Minibinder mutations against a RimI-like acetylase

The starting design is a 73-residue helical minibinder that rests its second and fourth helices and its C-terminal tail against the ribosomal protein S18 acetylase RimI-like enzyme from Nocardiopsaceae.

Target: MTTVRPARSDDARAMSEIFHAAAAVGWAHFLPGGELAAEPLRPEVYAAALRAPEVTVFAAEHGGRVVGFAVTRESQDGDADRGVAELHMLYVHPDAWGGGAARLLMAQALAHFRSGGYAEATLWTAVDNHRPRAFYERHGWVPDGTRRSKTRFGVTFTELRYRTAP

Starting binder: SVDDEVDALLEELAARGGSDPDLFFRLSQALARASDGIEARAERLAARSERPEAILRIYREARDFEDGPGHFI

Backbone model:
């Protein structure tokens, strides 16, 4: 029922809509919800992401609609050895949460990292992003002790780095 | 450095009127990796720029473009 495929250029608007919807619901407990909801859609920026050679994007479909996406790339963290992958984005539309799309996208990303010969993969997520952190931990990701600060909408928050062997 | 890349992208976008989506994507990617001091650095860049308001607007738009892992199941 839900399937995963390489993203296409015409997925850009759906990606922008999914990110906007997921962030507005999922981050409202530590970022200002009114400003999250007011953020404009940016389909042209997602189209640029789909053109960029350094990223590989997967789309999850359910019932003929794109319901989620994952963005993968090589890590550019300053302490990364060559051949460390990064799960850069993983989002599912709130209407499709609990339907398995995130699990299938994660499986596709890890298979992609294995086929690319990556011995390790990393991701960054906010400390307060509790539901996704539980998901990452269930799928074999472990915090590696590295932290950084980010600022969004005037709010400064901490991100943790997670690591796995794909 | 990543912070030098952010400076260069902000100046180029400001000079172009802020509308190049490929440069904006690159800026958002660089900001995901930028140092903790990047906001203060962008403010200093703006203060010495011919287009200080454009620099700050582009910085804030790219900063607030959520570009990092998140998921919901």
């Amino acid at each position: 029922m839900t399937t995963v495929r390489p993203a296409r250029s015409d997925d850009a608007r759906a990606m922008s809509e999914i990110f906007h919807a997921a962030a507005a619901v999922g981050w409202a407990h530590f970022l200002p919800g009114g400003e999250l909801a007011a953020e404009p859609l940016r389909p042209e920026v997602y189209a640029a992401a789909l053109r960029a050679p350094e990223v590989t994007v997967f789309a999850a479909e359910h019932g003929g609609r794109v319901v989620g996406f994952a963005v993968t790339r090589e890590s550019q963290d300053g302490d990364a050895d060559r051949g460390v992958a990064e799960l850069h984005m993983l989002y599912v539309h709130p209407d499709a949460w609990g339907g398995g799309a995130a699990r299938l996208l994660m499986a596709q990303a890890l298979a992609h990292f294995r086929s690319g010969g990556y011995a390790e993969a990393t991701l960054w997520t906010a400390v307060d992003n509790h539901r996704p952190r539980a998901f990452y931990e269930r799928h074999g990701w472990v915090p590696d002790g590295t932290r950084r600060s980010k600022t969004r909408f005037g709010v400064t928050f901490t991100e943790l780095r997670y690591r796995t062997a794909p | 450095s990543v912070d030098d890349e952010v400076d260069a992208l902000l100046e180029e976008l400001a000079a172009r009127g802020g509308s190049d989506p490929d440069l904006f994507f690159r800026l958002s990617q660089a900001l995901a990796r930028a140092s903790d001091g990047i906001e203060a650095r962008a403010e200093r860049l703006a203060a010495r720029s011919e287009r200080p308001e454009a620099i700050l607007r582009i910085y804030r738009e790219a900063r607030d473009f959520e570009d990092g892992p998140g998921h919901f199941i």

The binder's Phe24, Phe25 and Phe65 gather around target Val45, binder Asp22 and Glu66 form salt bridges, and the tail lies among largely hydrophobic target residues. All structures and binding effects here are computed, not measured. Each mutation is made in the incumbent, the best design so far, and compared with it.

1. I73S ranks about the same as the starting design. The binder's last residue gives up packing on target Ala102 and Phe135 and a backbone hydrogen bond to Arg131. Serine only grazes the target, so those contacts seem dispensable in this pose. Ile73 stays.

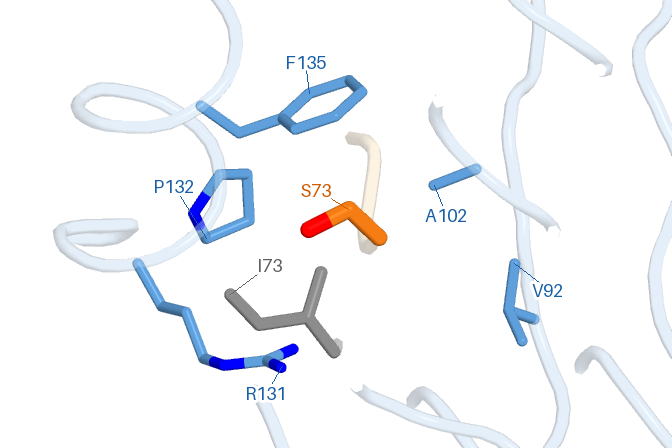
I73S beside target Ala102, Arg131 and Phe135, with the old side chain gray, the new one orange and target residues blue. Each close-up shows one of several predicted models, with close polar atoms joined by dashes; a bond that most other predictions lack is treated as absent in the text.

2. R63M is predicted to bind far more weakly. Arg63, in binder helix 4, packs against target Thr151, while the methionine variant has no reliable pose. Methionine keeps much of the length, so the missing charged, polar tip may be what matters.

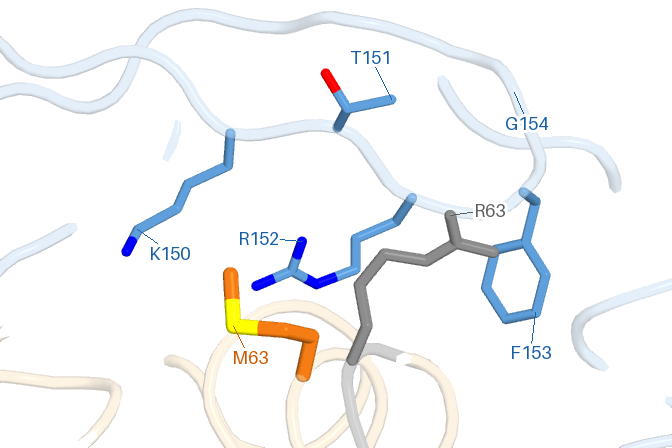
R63M near target Thr151, Arg152 and Phe153.

3. I73Y leaves predicted binding essentially unchanged. Tyrosine retains isoleucine's contact with target Phe135, packs on Arg131 and hydrogen bonds to Arg138. With small and large replacements both neutral, this terminal position looks tolerant, and the incumbent stands.

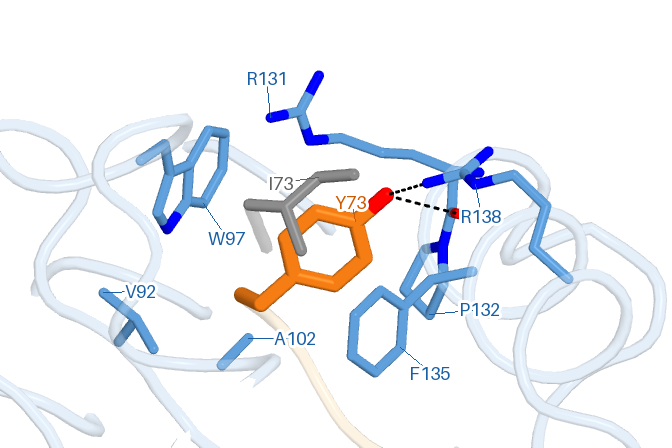
I73Y with target Arg131, Phe135 and Arg138.

4. R63P ranks much worse. Again the model cannot place the binder with confidence once the arginine against target Thr151 is gone. Proline may also distort helix 4, but methionine fares badly too, which points to losing arginine as the shared problem.

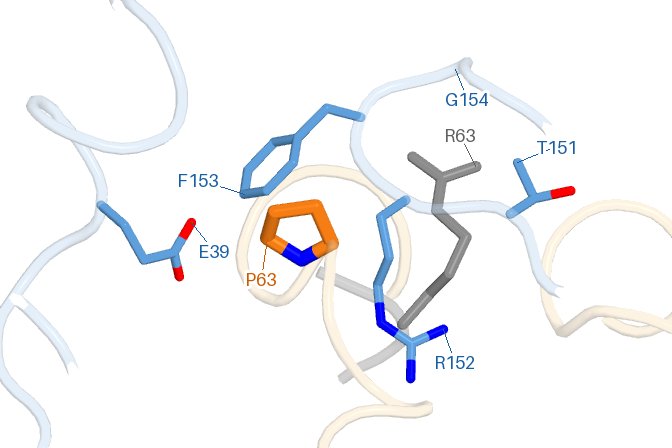
P63 from R63P, overlaid on the earlier pose near target Thr151 and Arg152.

5. For P21L, the predicted effect is strongly negative. Pro21 in binder helix 2 packs on target Glu44, and leucine yields no dependable pose. Proline's compact, rigid ring may help set the helix against the target, though one contact hardly explains so large a loss.

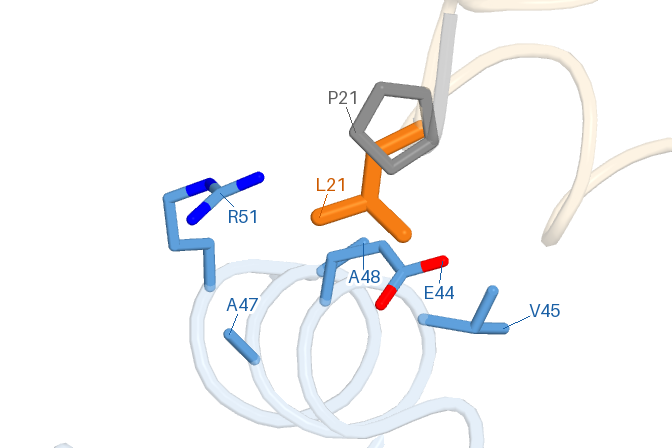
P21L overlaid on the earlier pose beside target Glu44 and Val45.

6. F72V is predicted to boost binding and becomes the incumbent. In the binder's tail, phenylalanine packs on target Ala22, Gly26, Trp97 and Pro132. Valine keeps Ala22 and Trp97, adds Trp27 and Tyr91, and makes backbone hydrogen bonds with Leu90 and Val92. A smaller, beta-branched side chain plausibly lets the tail lie close enough to pair with that target strand.

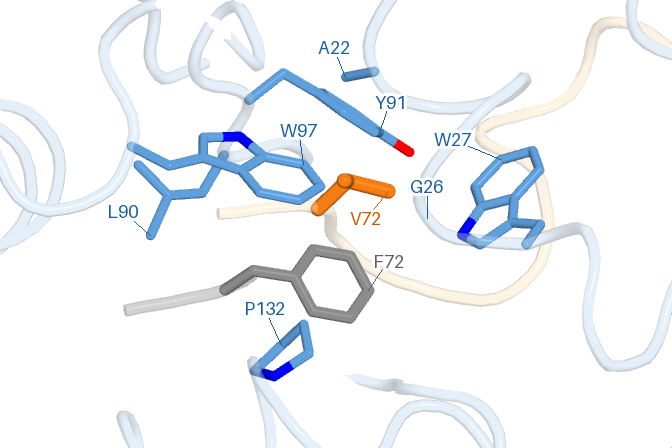
F72V among target Ala22, Trp27, Leu90, Tyr91 and Trp97.

7. G68I ranks worse. Gly68 in the tail only brushes target Glu159, whereas isoleucine packs on Trp27 and Phe157 and bonds through its backbone to Tyr91. Despite some other gains, binder Gly70 loses its bond to Tyr91, and binder His71 loses contacts with target Leu87 and Met89. The branched side chain appears to pull its neighbors out of place.

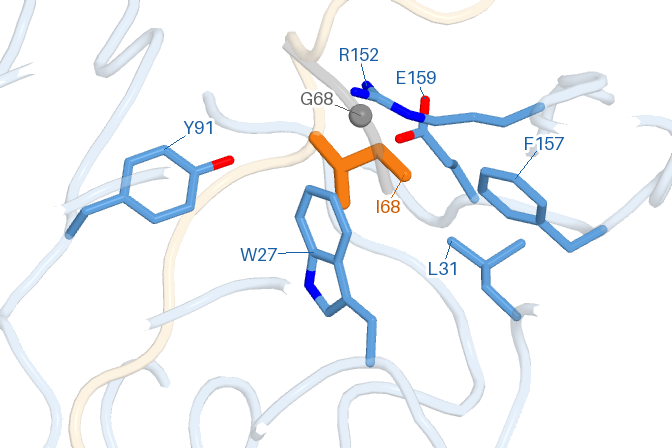
G68I next to target Trp27, Tyr91 and Phe157.

8. H71Y is predicted to diminish binding. The binder's histidine packs on target Met89, Leu90, Leu123 and Tyr136, and hydrogen bonds to Tyr136, Asn129 and the backbone of Leu87 and His88. Tyrosine instead lies against Gly26, Tyr91, Trp97 and Pro132, while binder Val72 leaves target Ala22 and Trp27. The larger ring probably cannot fit histidine's pocket or reproduce its bonding.

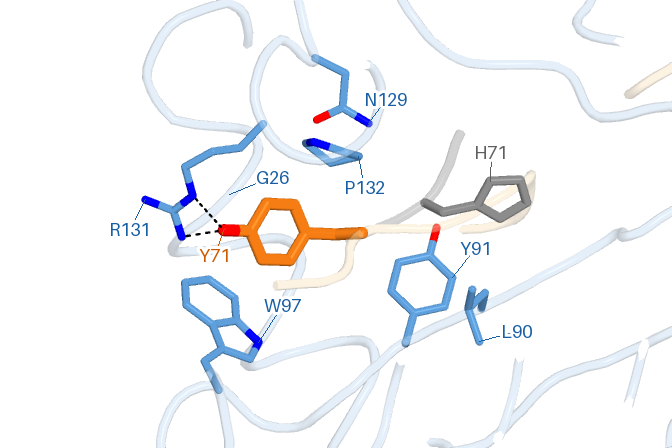
H71Y with target Gly26, Tyr91, Trp97 and Pro132.

9. F65D has a large negative predicted effect. Phe65 in binder helix 4 covers target Arg42, Val45 and Tyr46, and with aspartate no convincing pose emerges. Even with an arginine nearby, a short carboxylate is presumably a poor substitute for a broad nonpolar ring.

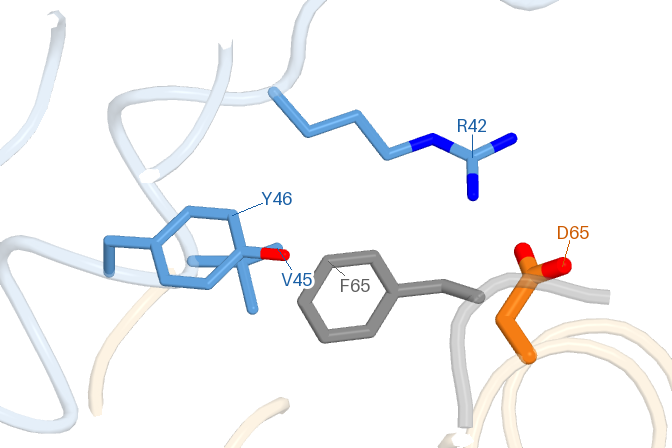
F65D by target Arg42, Val45 and Tyr46.

10. F25L ranks worse. From binder helix 2, phenylalanine spans target Val45, Ala48, Ala49 and Ala52, but leucine misses Ala52. Binder Gln29 also loses its hydrogen bonds to target Arg73 and His88, and binder Glu66 its salt bridge to Arg152. This alanine-rich surface seems to need the ring's full reach.

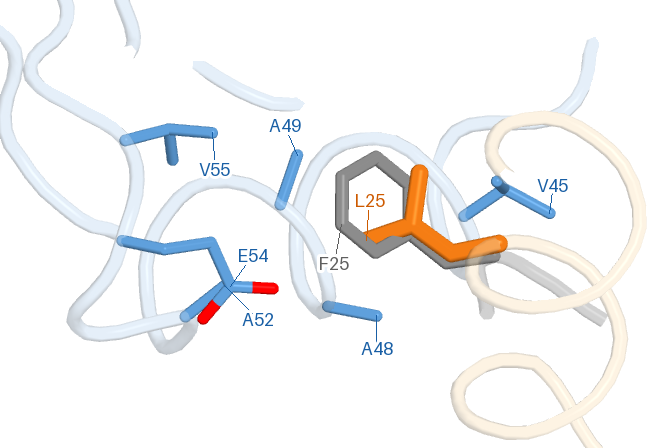
F25L against target Val45, Ala48, Ala49 and Ala52.

11. With V72H, the design is predicted to bind more weakly. Valine's hydrophobic packing and backbone pairing with target Leu90 and Val92 give way to packing on Pro132, and binder Glu66 loses its bridge to target Arg152. Like phenylalanine, histidine may be too bulky to let the tail pair with the strand.

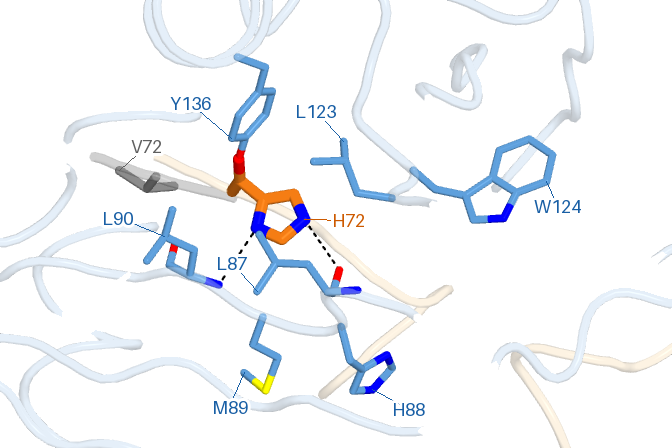
V72H with target His88, Met89, Leu90 and Tyr136.

12. D64A ranks far worse. Asp64 in binder helix 4 packs on target Phe153 and hydrogen bonds to its backbone. Alanine makes no lasting contact, and binder Gln29 loses its bond to target His88. Removing a like charge near target Glu39 might have helped, but the aspartate's contacts appear to matter more.

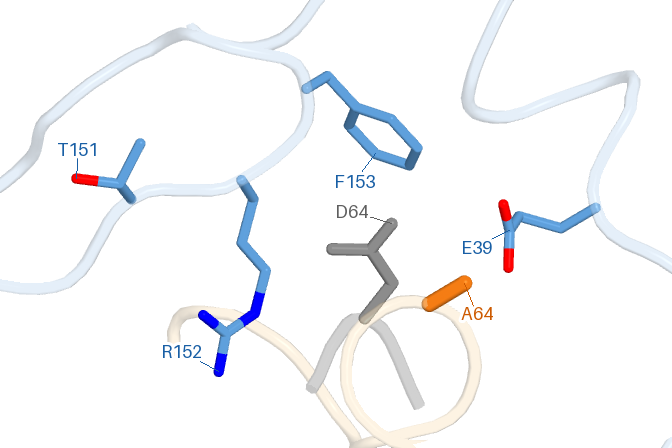
D64A near target Glu39, Arg152 and Phe153.

13. F25N is predicted to diminish binding sharply. The ring's packing along the target's Val45 to Ala52 stretch is gone, and the binder's placement becomes uncertain. The order of phenylalanine, then leucine, then asparagine suggests that both size and hydrophobicity count here.

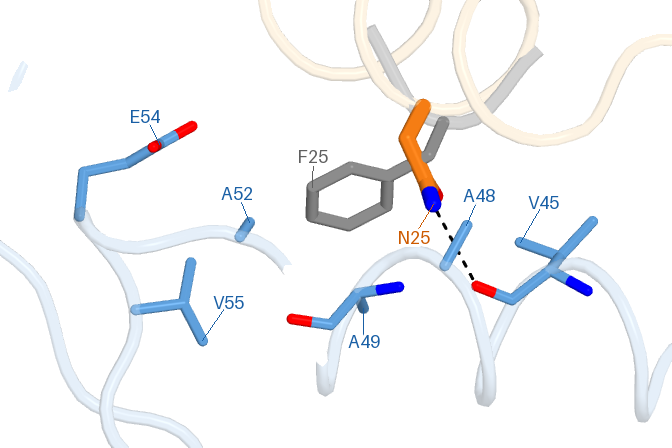
F25N facing target Val45, Ala49 and Ala52.

14. G68Q ranks better and is carried forward with Val72. Where glycine hardly meets the target, glutamine packs on Phe19 and Trp27 and hydrogen bonds to Arg152. Binder Asp64 trades its bond to target Phe153 for a salt bridge with Arg152, although some helix 2 contacts slip. Unlike isoleucine, a flexible chain with a polar tip seems to suit this mixed aromatic and charged space.

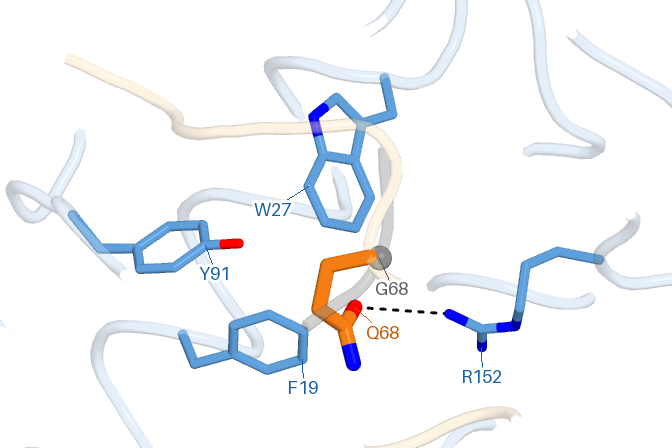
G68Q among target Phe19, Trp27, Tyr91 and Arg152.

15. P69L is predicted to bind much more weakly. The tail's proline packs on target Trp27, Phe30, Leu31 and Phe157 and pairs its backbone with Ala126. Leucine keeps the aromatic contacts but loses Leu31 and Ala126, and binder Gln68 comes off Trp27. Proline likely supplies a backbone shape that hydrophobicity alone cannot.

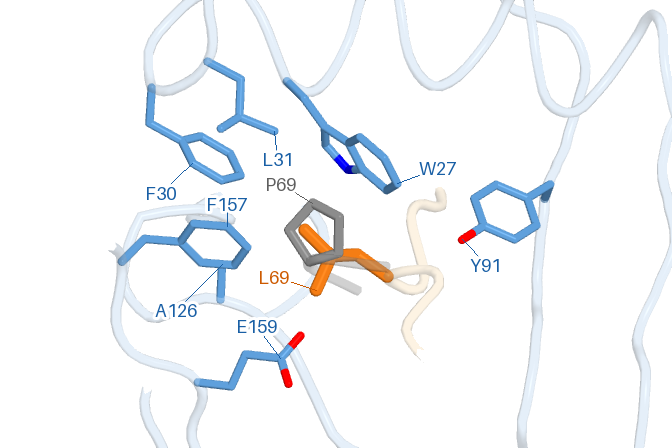
P69L with target Trp27, Phe30, Leu31, Ala126 and Phe157.

16. E12Q makes no appreciable difference to the ranking. Neither side chain at this position in binder helix 1 holds a contact with the target, which fits the result. Glu12 stays.

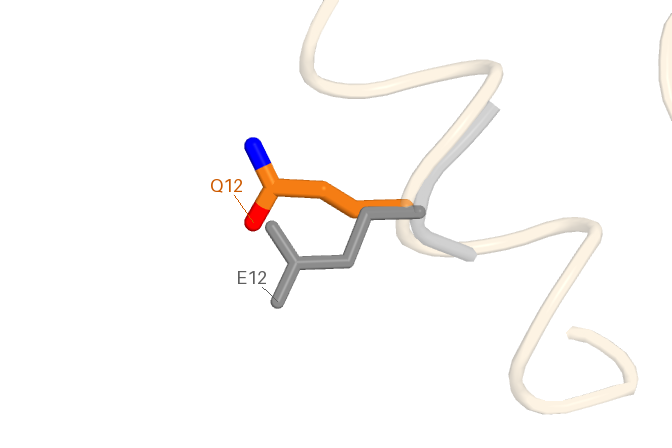
E12Q, with no target residue close enough to draw.

17. The predicted effect of E43R is positive, and it joins the incumbent. This position in binder helix 3 has no stable target contact before or after. Elsewhere, binder Glu61 gains a salt bridge to target Arg42, Asp67 a backbone bond to target Arg152, and Gln68 packing on target Met89, while the Asp64 bridge and Gln68 bond to Arg152 disappear. The charge reversal presumably acts indirectly, but the contacts do not show how.

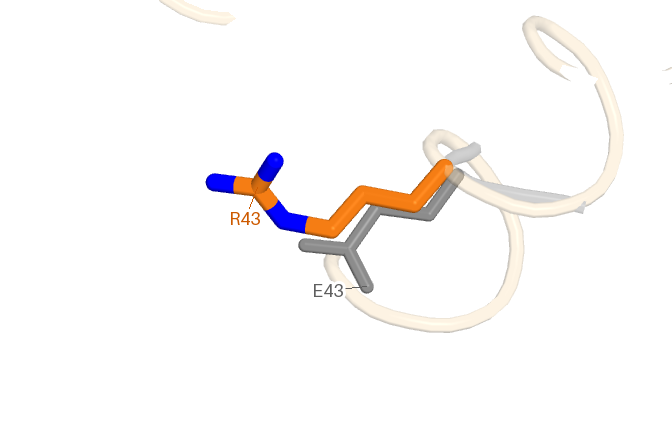
E43R, with no target residue within drawing range.

18. E61T ranks far worse. Glu61 in binder helix 4 forms a salt bridge with target Arg42, which the short, neutral threonine scarcely reaches. Binder Gln68 also loses target Tyr91, and binder Gly70 its bond to target Trp27, suggesting that the charge pair helps position the tail.

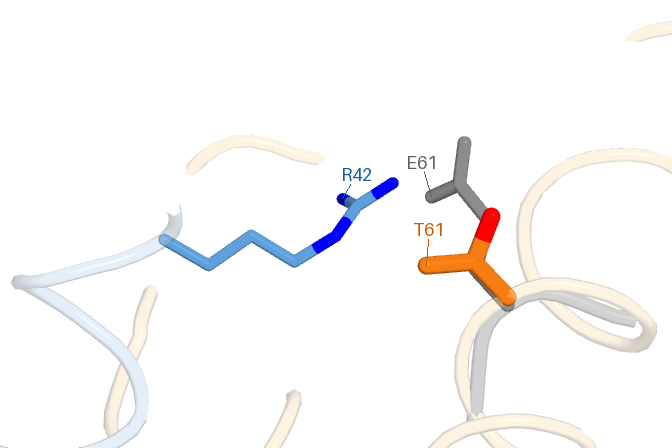
E61T beside target Arg42.

The best design overall is design 17, combining F72V, G68Q and E43R. It ranks far better than the start, and its interface is predicted with confidence.

Final binder: SVDDEVDALLEELAARGGSDPDLFFRLSQALARASDGIEARARRLAARSERPEAILRIYREARDFEDQPGHVI

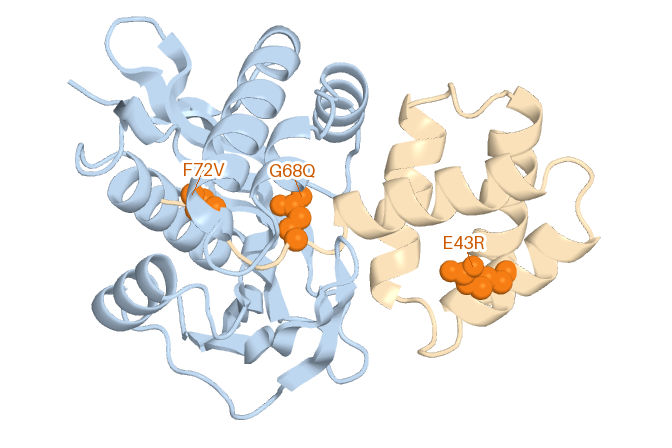
The final complex, with the target pale blue, the binder pale orange and the mutated side chains as orange spheres.

The predictions favor a tail that fits closely and bonds through its backbone. That means flexible, polar Gln68 beside target Phe19 and Trp27, rigid Pro69 among the target's aromatics, His71 in the pocket by target Leu90 and Tyr136, and small, nonpolar Val72 along the target's Leu90 to Val92 strand. Isoleucine at 68, leucine at 69, tyrosine at 71 and rings at 72 are disfavored. Position 73 looks permissive, though it is varied only in the starting design.

On the binder's helices, the predictions favor aromatic Phe25 and Phe65 over the target surface around Val45, acidic Glu61 opposite target Arg42, and keeping Pro21, Arg63 and Asp64. Avoid shrinking those rings, making them polar or removing those charges. Away from the interface, arginine is favored over glutamate at binder position 43, for reasons the contacts leave open.